# Reading an antibody interface on an acyl carrier protein, one swap at a time

The surface to think about here is a mostly helical patch on a small bacterial acyl carrier protein from Pseudomonas. Oily side chains sit in its middle, acidic ones are scattered around them, and a loop with a proline and an asparagine lies at one edge. The binder is an antibody Fv, and its heavy-chain covers most of that patch while its light-chain holds one side. Acyl carrier proteins carry growing fatty acid chains on a cofactor attached to a conserved serine, which is S36 here.

Everything below, structures and outcomes alike, is computed by a structure prediction model, and none of it has been tested at the bench.

Target sequence: MADIRDIVVKAIVDAAVPNAGSLRDDVSLTDQGVDSLGVFTVVMNIQDACEIEIPDGDLDRLKTINDFVEYLTGRLA

Starting binder, heavy-chain then light-chain: VH: EVQLVESGGGLVQPGGSLRLSCAASGFTYDDNNIHWVRQAPGKGLEWVAYIYPGGGYTYYADSVKGRFTISADTSKNTAYLQMNSLRAEDTAVYYCARDDISWSLGSAFLLYWGQGTLVTVSS VL: DIQMTQSPSSLSASVGDRVTITCRASQSAKRPLAWYQQKPGKAPKLLIYSVSTLHSGVPSRFSGSRSGTDFTLTISSLQPEDFATYYCQQLYGHLLTFGQGTKVEIK

Folding the sequences together gives this model.
């Protein structure tokens, strides 16, 4: 199975988010300056890479890289 | 009622500069991205730039990088496009537009558009 | 580079015809797509977002669909007010990309 963190980081890099290589794993994307279109694109990239749909209710809790990694670990197990 | 009104268009010589304004009403800039989209006479739509006023982030199409600067004054609910080193191919109607995102439907789109301001770059 | 290939570039049709316009995305088919209508001298107007969802006030004769990387706008019975240019649009990263447009003309 692919490294889940690598999937999340690649989704962020592919979204051309400013400072993608220096984002902290434990700080929310929006607190690190990622705008709503950036976050939206990261989510779309993750859904494509994992071939899943992330319901809106789950998205409300996904603020940080660590949140995405934990969530996807559960969804892909 | 959401409204966007562009101004500042006109005739300018190649190499010149012009500043466009996009005045907004019916919403506050701090939560929405403002885009500039242009359309050369008889041609299709071309996205130019957007600004996220809340975070100060700006993004540009490759065709305008280094020549155009987008900015916003949230106290005036106004976005600006400073256009420098203008070329004939920059001749177009310039629209400002506000995006919207539907998370439940996984969609991002340009919902509100101004009526456009014409920029003509000609000797 | 993200590209949207829209076809046809123009078409001629009569009132009452069924009209179909296609956009092909160079990226994953799972990305959402929007359709816009533009009349001469006017700003574009949103018709459809999220591939198939009609924006408020858009007549039910408009519909959108997807098959793989091909996205389709259909007008089931063309009306006089539908003669316009139509554009598809996707967002990828921070980049918005429009198709080249399809001009629908009266014959």
């Amino acid at each position: 199975m692919a490294d889940i963190r690598d999937i999340v980081v690649k989704a962020i890099v592919d979204a051309a988010v400013p400072n993608a290589g220096s984002l902290r794993d434990d700080v929310s994307l929006t607190d690190q300056g990622v705008d709503s279109l950036g976050v939206f694109t990261v989510v779309m990239n993750i859904q494509d890479a994992c071939e899943i749909e992330i319901p809106d209710g789950d998205l409300d809790r996904l603020k940080t890289i660590n949140d995405f990694v934990e969530y996807l670990t559960g969804r892909l197990a | 009622e959401v409204q966007l009104v562009e101004s500042g268009g006109g005739l300018v010589q190649p190499g010149g500069s012009l500043r466009l304004s996009c005045a907004a009403s019916g919403f506050t800039y701090d939560d929405n991205n403002i885009h500039w989209v242009r359309q050369a006479p008889g041609k299709g739509l071309e996205w130019v730039a957007y600004i996220y006023p809340g975070g100060g982030y700006t993004y540009y199409a490759d065709s305008v990088k280094g020549r155009f600067t987008i900015s916003a004054d949230t106290s005036k609910n106004t976005a600006y496009l400073q256009m420098n080193s203008l070329r004939a191919e920059d001749t177009a109607v310039y629209y400002c537009a506000r995006d919207d995102i539907s998370w439940s439907l996984g969609s991002a789109f340009l919902l509100y558009w101004g009526q456009g301001t014409l920029v003509t770059v000609s000797s | 580079d993200i590209q949207m290939t829209q076809s046809p570039s123009s078409l001629s049709a009569s009132v009452g015809d069924r009209v179909t316009i296609t956009c092909r995305a160079s990226q994953s088919a799972k990305r959402p797509l929007a359709w816009y209508q533009q009349k001469p001298g006017k700003a574009p107007k949103l018709l459809i977002y999220s591939v198939s969802t009609l924006h408020s006030g858009v007549p039910s004769r408009f519909s959108g669909s997807r098959s793989g990387t091909d996205f389709t706008l259909t007008i089931s019975s063309l009306q006089p007010e539908d003669f316009a240019t139509y554009y598809c649009q996707q967002l990828y990263g921070h980049l918005l990309t429009f198709g080249q447009g399809t001009k629908v003309e009266i014959k």

Residue numbers simply count along each chain, so they won't match the usual antibody numbering schemes.

In the starting model, heavy-chain I101 and W103 lie over target L37 and F40, heavy-chain Y50 and N33 hydrogen-bond to target D35, and light-chain R31 forms a salt bridge with target D48. Each candidate below is compared with the reference, meaning the best design so far.

## Heavy-chain S104T

Entry — S104T, binder against the target: predicted to be no change from the reference, which stays as it is. S104 is in CDR-H3, where its backbone hydrogen-bonds to target D56. Threonine adds only a methyl group and keeps the hydroxyl, so a small effect is plausible. The model gives T104 no reliable placement, so the fate of that bond is unknown.

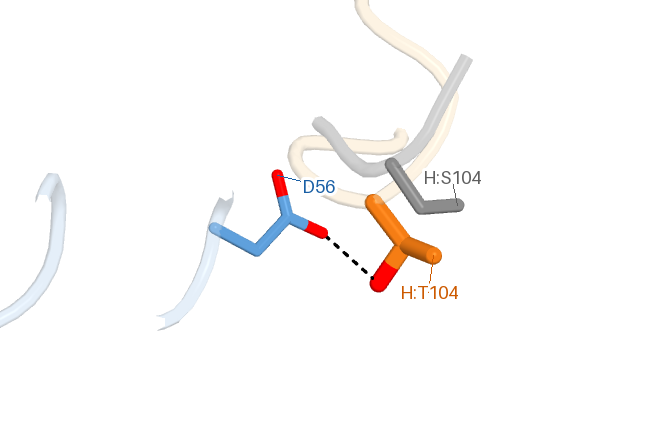
Heavy-chain S104T near target D56, with the old side chain in gray, the new one in orange and the target residue in blue. Throughout, dashed lines are the polar contacts of just the one model drawn; some don't hold up in repeat predictions, and the text doesn't count them.

## Heavy-chain I101W

Scored I101W. Predicted verdict: neutral, and the reference is kept. I101, also in CDR-H3, rests against target S36, L37 and F40. Tryptophan is larger but still largely apolar, which may be why this oily area tolerates it. Its position is not modelled with confidence, so its actual contacts can't be read.

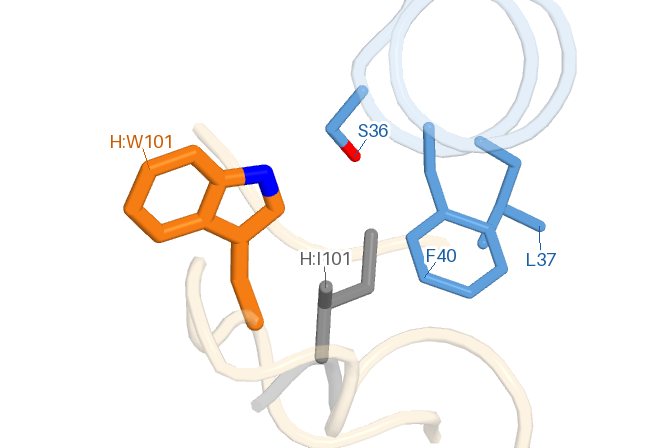
Heavy-chain I101W laid onto the earlier design's pose, with target S36, L37 and F40.

## Heavy-chain Y50T + Y52W

Should Y50T + Y52W be adopted, the target is expected to be held equally tightly, so neither swap is carried forward. In CDR-H2, Y50 hydrogen-bonds to target D35 and touches L37, while Y52 lies against D35. Neither replacement gets a trustworthy placement. The contacts don't explain the tie, and since the swaps came together, one could be masking the other.

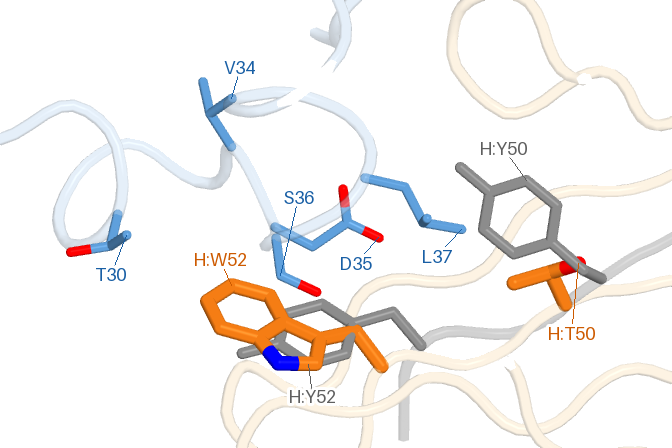
Heavy-chain Y52W and Y50T, with target T30, V34, D35, S36 and L37.

## Heavy-chain I101D

Entry — I101D, binder against the target: again no predicted change from the reference, which stands. Aspartate makes no steady contact where isoleucine had covered S36, L37 and F40. Heavy-chain W103 also loses its contact with target F40, while heavy-chain L105 gains one. That replacement contact may offset part of the loss, but it is a thin explanation for a tie.

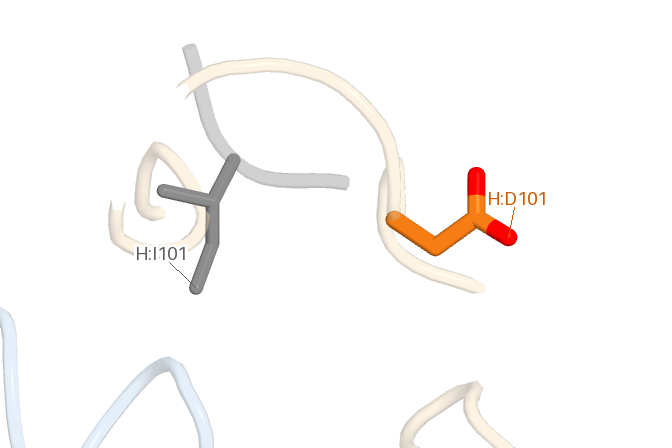
Heavy-chain I101D with the old binder laid onto the new pose; no target residue is close enough to be drawn.

## Heavy-chain D100E

Scored D100E. Predicted verdict: neutral, with the reference unchanged. D100 is in CDR-H3 but has no steady contact with the target, and neither does its replacement. Glutamate carries the same negative charge on a slightly longer side chain, so a swap this conservative, away from direct contact, plausibly changes little.

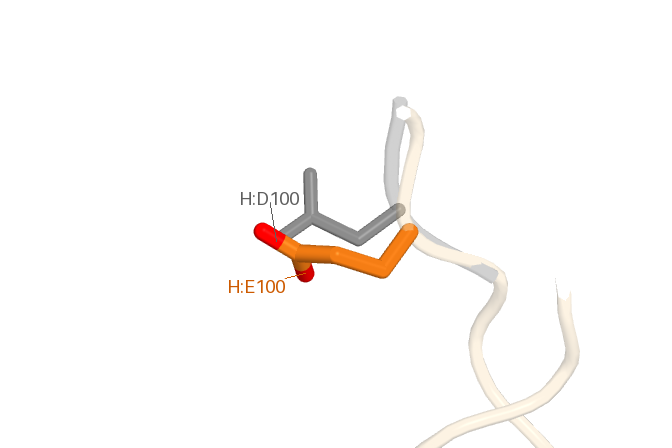
Heavy-chain D100E; no target residue is close enough to be drawn.

## Light-chain G93A

Should G93A be adopted, the target is predicted to be held equally tightly, and the reference carries on without it. G93 is in CDR-L3, and its backbone hydrogen-bonds to target T41. With alanine that bond is gone from the model, and the new methyl group rests on target A15 instead. A small apolar contact may be making up for the lost polar one.

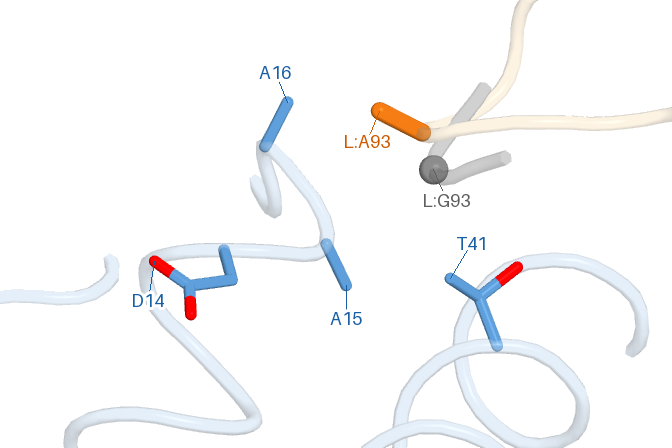
Light-chain G93A, with target D14, A15, A16 and T41.

## Heavy-chain G106M

Entry — G106M, binder against the target: a predicted improvement on the reference, so M106 is carried forward. G106, in CDR-H3, has no side chain to offer and only grazes target F40. Methionine reaches F40, M44 and L59, all apolar. The likely reason is simple: a long, oily side chain now covers oily target surface that glycine left largely uncovered.

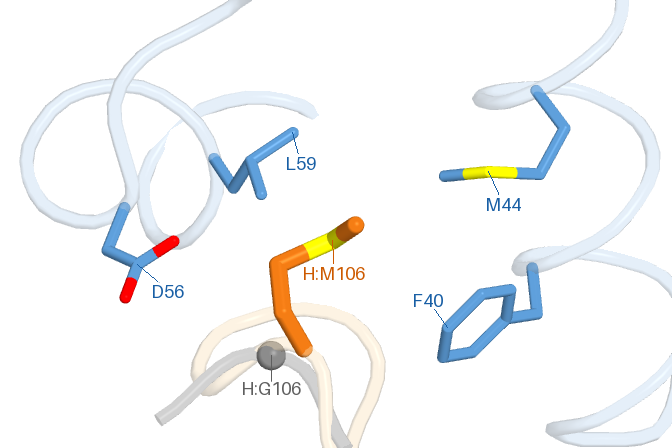
Heavy-chain G106M with the old binder laid onto the new pose, and target F40, M44, D56 and L59.

## Heavy-chain D99L

Scored D99L, on top of M106. Predicted verdict: a large gain, and L99 joins the reference. D99 sits in CDR-H3 beside target L37 with little real contact. Leucine packs against that residue, and an apolar side chain probably suits this spot better than a charged one. Nearby, heavy-chain S104 now touches target D56, while I101 gives up its contact with L37.

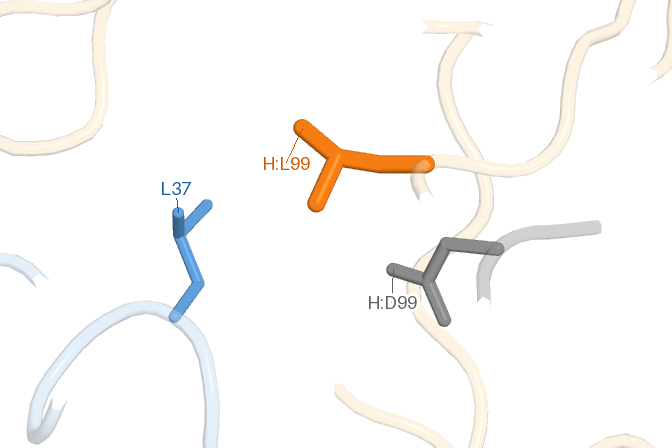
Heavy-chain D99L beside target L37.

## Heavy-chain W103Y

Should W103Y be adopted, the target is predicted to be held far more weakly, so W103 stays in the reference. The tryptophan, in CDR-H3, covers target S36, V39 and F40. Tyrosine still touches V39 and F40, and its side chain even hydrogen-bonds to the backbone of S36. Its smaller ring system probably covers less of the apolar surface, and the extra polar contact doesn't compensate in the prediction.

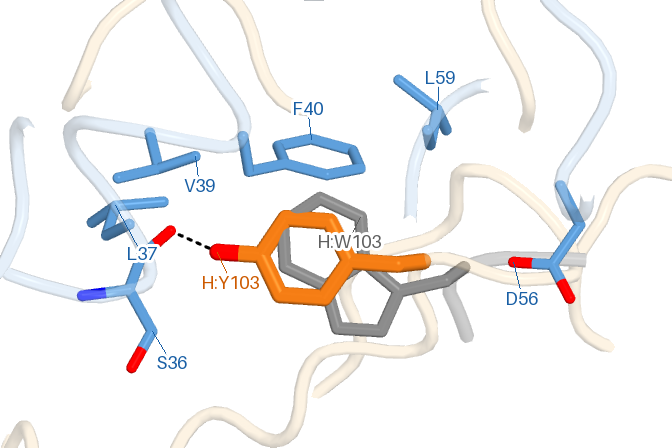
Heavy-chain W103Y, with target S36, L37, V39, F40, D56 and L59.

## Heavy-chain Y52P + Y57W

Entry — Y52P + Y57W, binder against the target: no predicted change from the reference, so both tyrosines remain. In CDR-H2, P52 keeps the contact with target D35. W57 still covers target P18 but loses the hydrogen bond that Y57 makes to N19. Elsewhere, heavy-chain I101 touches L37 and light-chain H94 hydrogen-bonds to D35, gains that may balance the loss.

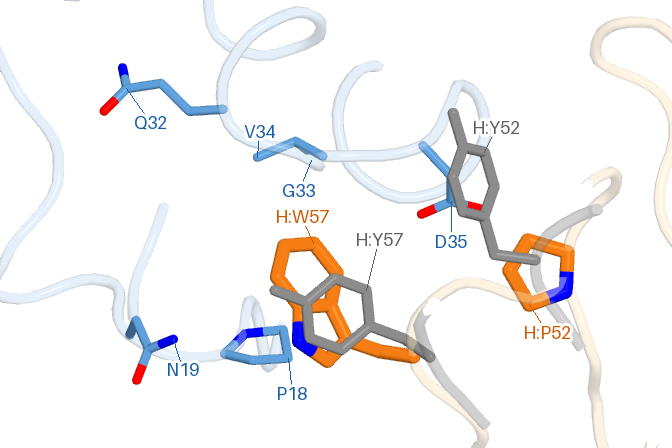
Heavy-chain Y57W and Y52P, with target P18, N19, Q32, G33, V34 and D35.

## Heavy-chain Y52R + Y57H

Scored Y52R + Y57H. Predicted verdict: loss, and the reference is kept. On paper R52 looks attractive, with a salt bridge to target D35 and a hydrogen bond to the backbone of A15. H57 stays on P18 but, like W57 before it, lacks the bond to N19. The contacts alone don't account for the drop, and the pair can't be pulled apart. What it does show is that a new salt bridge is no guarantee of a better prediction.

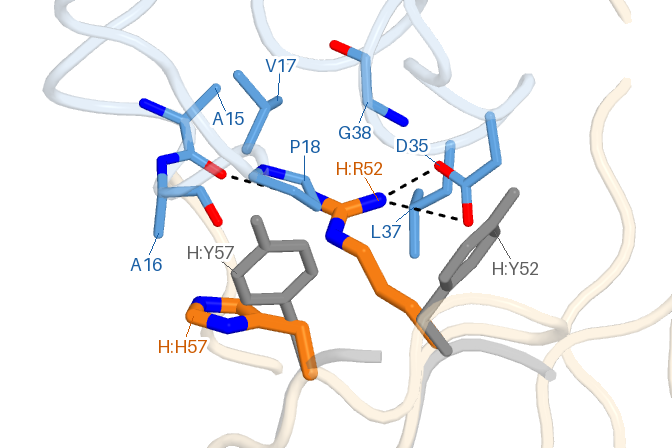
Heavy-chain Y52R and Y57H with the old binder laid onto the new pose, and target A15, A16, V17, P18, D35, L37 and G38.

## Heavy-chain L99Y

Should L99Y be adopted, the target is expected to be held far more weakly, so L99 stays. This returns to the CDR-H3 position facing target L37. Tyrosine still packs there, so the listed contact doesn't explain the size of the drop. Tyrosine is bulkier than leucine and carries a polar hydroxyl, and either feature could fit this apolar spot poorly.

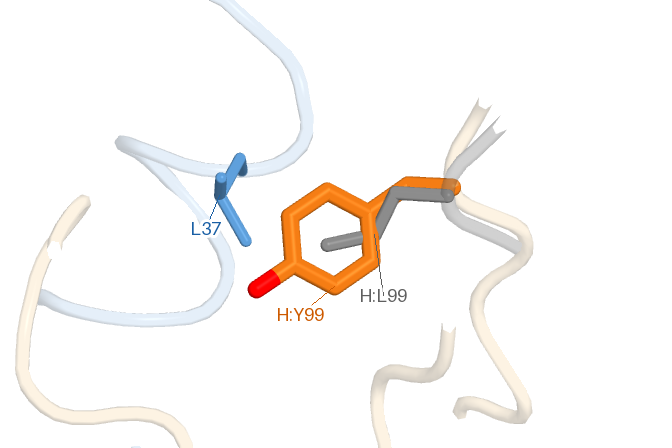
Heavy-chain L99Y beside target L37.

## Heavy-chain Y52I + light-chain H94Q

Entry — heavy-chain Y52I + light-chain H94Q, binder against the target: a predicted improvement on the reference, and both swaps are carried forward. I52 keeps the contact with target D35 and adds one with P18, a good match for an apolar side chain. In CDR-L3, H94 had only brushed A15 and A16, whereas the Q94 side chain hydrogen-bonds to the backbone of A15. Both changes look useful, but nothing here shows how much each contributes.

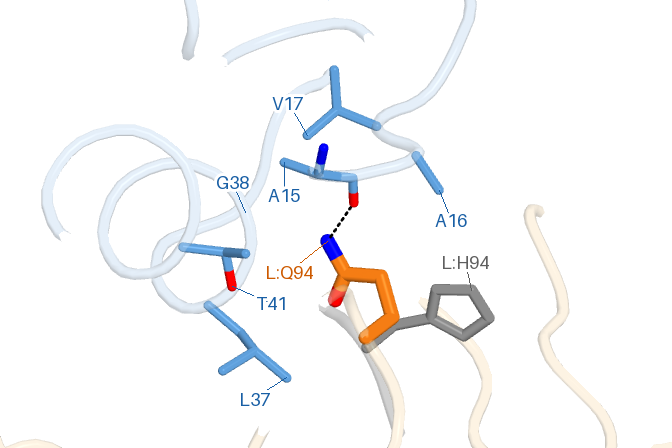
Light-chain H94Q, with target A15, A16, V17, L37, G38 and T41.

## Heavy-chain Y57L

Scored Y57L. Predicted verdict: loss, so Y57 stays. Leucine keeps the contact with target P18 but cannot hydrogen-bond to N19 as tyrosine does. The neighbouring I52 also loses its contact with P18. Tyrosine probably suits this edge because it combines a ring for the proline with a polar group for the asparagine.

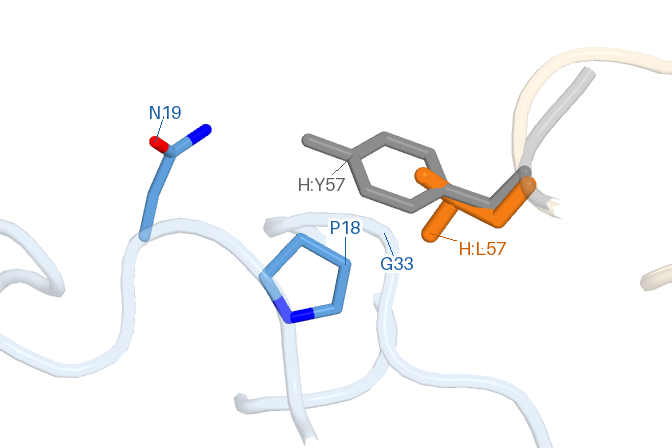
Heavy-chain Y57L, with target P18, N19 and G33.

## Heavy-chain M106N

Should M106N be adopted, the target is predicted to be held more weakly, and M106 remains in the reference. Methionine touches target F40, V43 and M44, while asparagine keeps only M44. Heavy-chain I101 picks up L37, evidently without making good the loss. A short polar side chain is probably a poor match for this apolar surface, in line with the earlier glycine-to-methionine result.

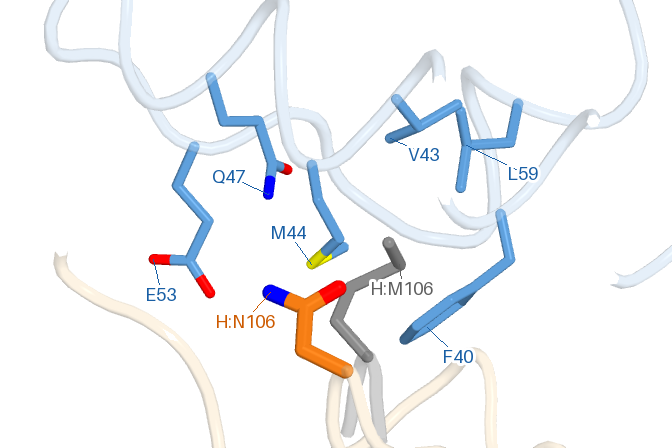
Heavy-chain M106N, with target F40, V43, M44, Q47, E53 and L59.

## Heavy-chain D31P + A108D

Entry — D31P + A108D, binder against the target: a large predicted regression from the reference, so neither is kept. D31, in CDR-H1, sits close to target D35, a like-charge pairing, yet it hydrogen-bonds to both the side chain and the backbone of S36. P31 makes no steady contact. D108 still touches F40 but puts a charge against an aromatic ring, and M106 loses M44. Lost hydrogen bonds and a misplaced charge are both plausible causes, and the pair doesn't separate them.

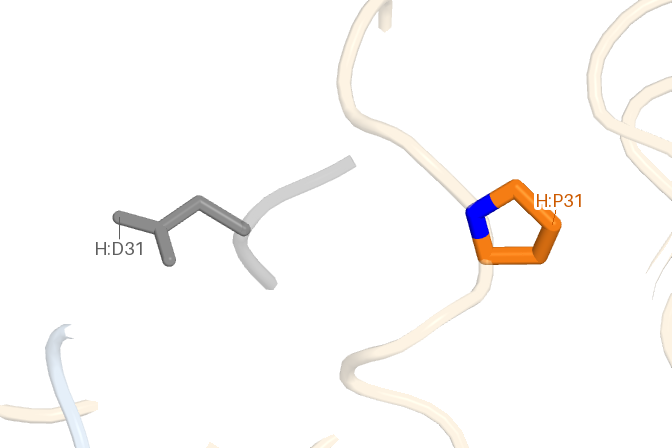
Heavy-chain D31P with the old binder laid onto the new pose; no target residue is close enough to be drawn.

## Heavy-chain Y57S

Scored Y57S. Predicted verdict: loss, and the reference keeps Y57. Serine is too small to do more than graze target P18, and the hydrogen bond to N19 disappears. I101 gains a contact with L37 while L99 loses its own. Serine is polar but lacks the ring, so losing bulk at this edge is the likely problem.

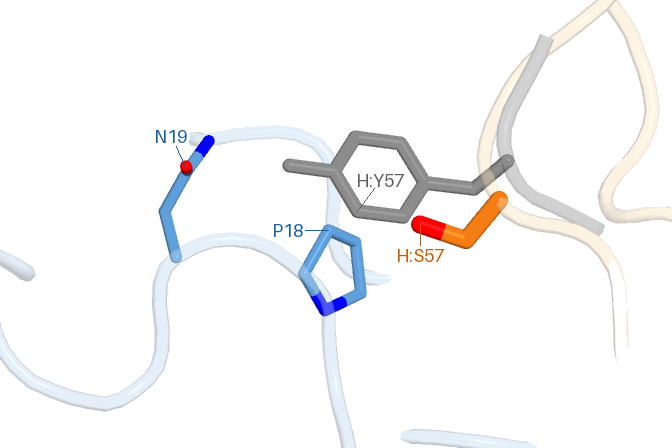
Heavy-chain Y57S, with target P18 and N19.

## The design that comes out on top

The overall best is the starting antibody with heavy-chain G106M, D99L and Y52I plus light-chain H94Q. It is predicted to be far better than the start, though its modelled interface deserves only moderate confidence.

Final binder, heavy-chain then light-chain: VH: EVQLVESGGGLVQPGGSLRLSCAASGFTYDDNNIHWVRQAPGKGLEWVAYIIPGGGYTYYADSVKGRFTISADTSKNTAYLQMNSLRAEDTAVYYCARLDISWSLMSAFLLYWGQGTLVTVSS VL: DIQMTQSPSSLSASVGDRVTITCRASQSAKRPLAWYQQKPGKAPKLLIYSVSTLHSGVPSRFSGSRSGTDFTLTISSLQPEDFATYYCQQLYGQLLTFGQGTKVEIK

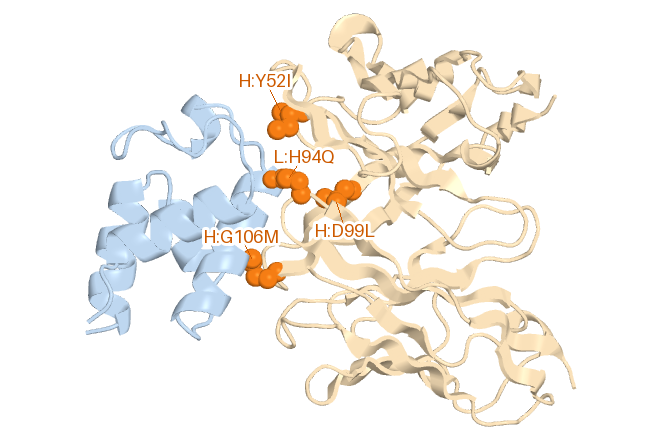
The whole final complex, with the target in pale blue, the binder in pale orange and the side chains that differ from the start shown as orange spheres.

## What this target wants from a binder

The predictions favor an apolar CDR-H3 over the target's L37 and F40 region. At heavy-chain 99, leucine is preferred to both aspartate and tyrosine. At 106, methionine is preferred to glycine and asparagine, which fits the need for a long, oily side chain near F40 and M44. At 103, keep tryptophan: tyrosine is predicted to be much worse despite an added hydrogen bond. Position 101 looks more forgiving, since tryptophan and aspartate both tied with isoleucine, although only in the starting design.

At the P18 and N19 edge, the predictions favor tyrosine at heavy-chain 57. Leucine and serine each look worse alone. Tryptophan tied and histidine lost, but both were tried alongside a change at 52, so their own effects remain open.

Isoleucine at heavy-chain 52 and glutamine at light-chain 94 are favored as a pair. Heavy-chain D31 and A108 are best left alone together, with the blame for their joint failure unassigned. Light-chain R31, paired with target D48, makes chemical sense against an acidic patch but was never varied.

What to avoid is polar or undersized side chains over the oily centre, and trusting one attractive new contact to carry a design. Here a modelled salt bridge to D35 came with a worse prediction, and the largest predicted gain came from replacing a charged side chain with a plain leucine.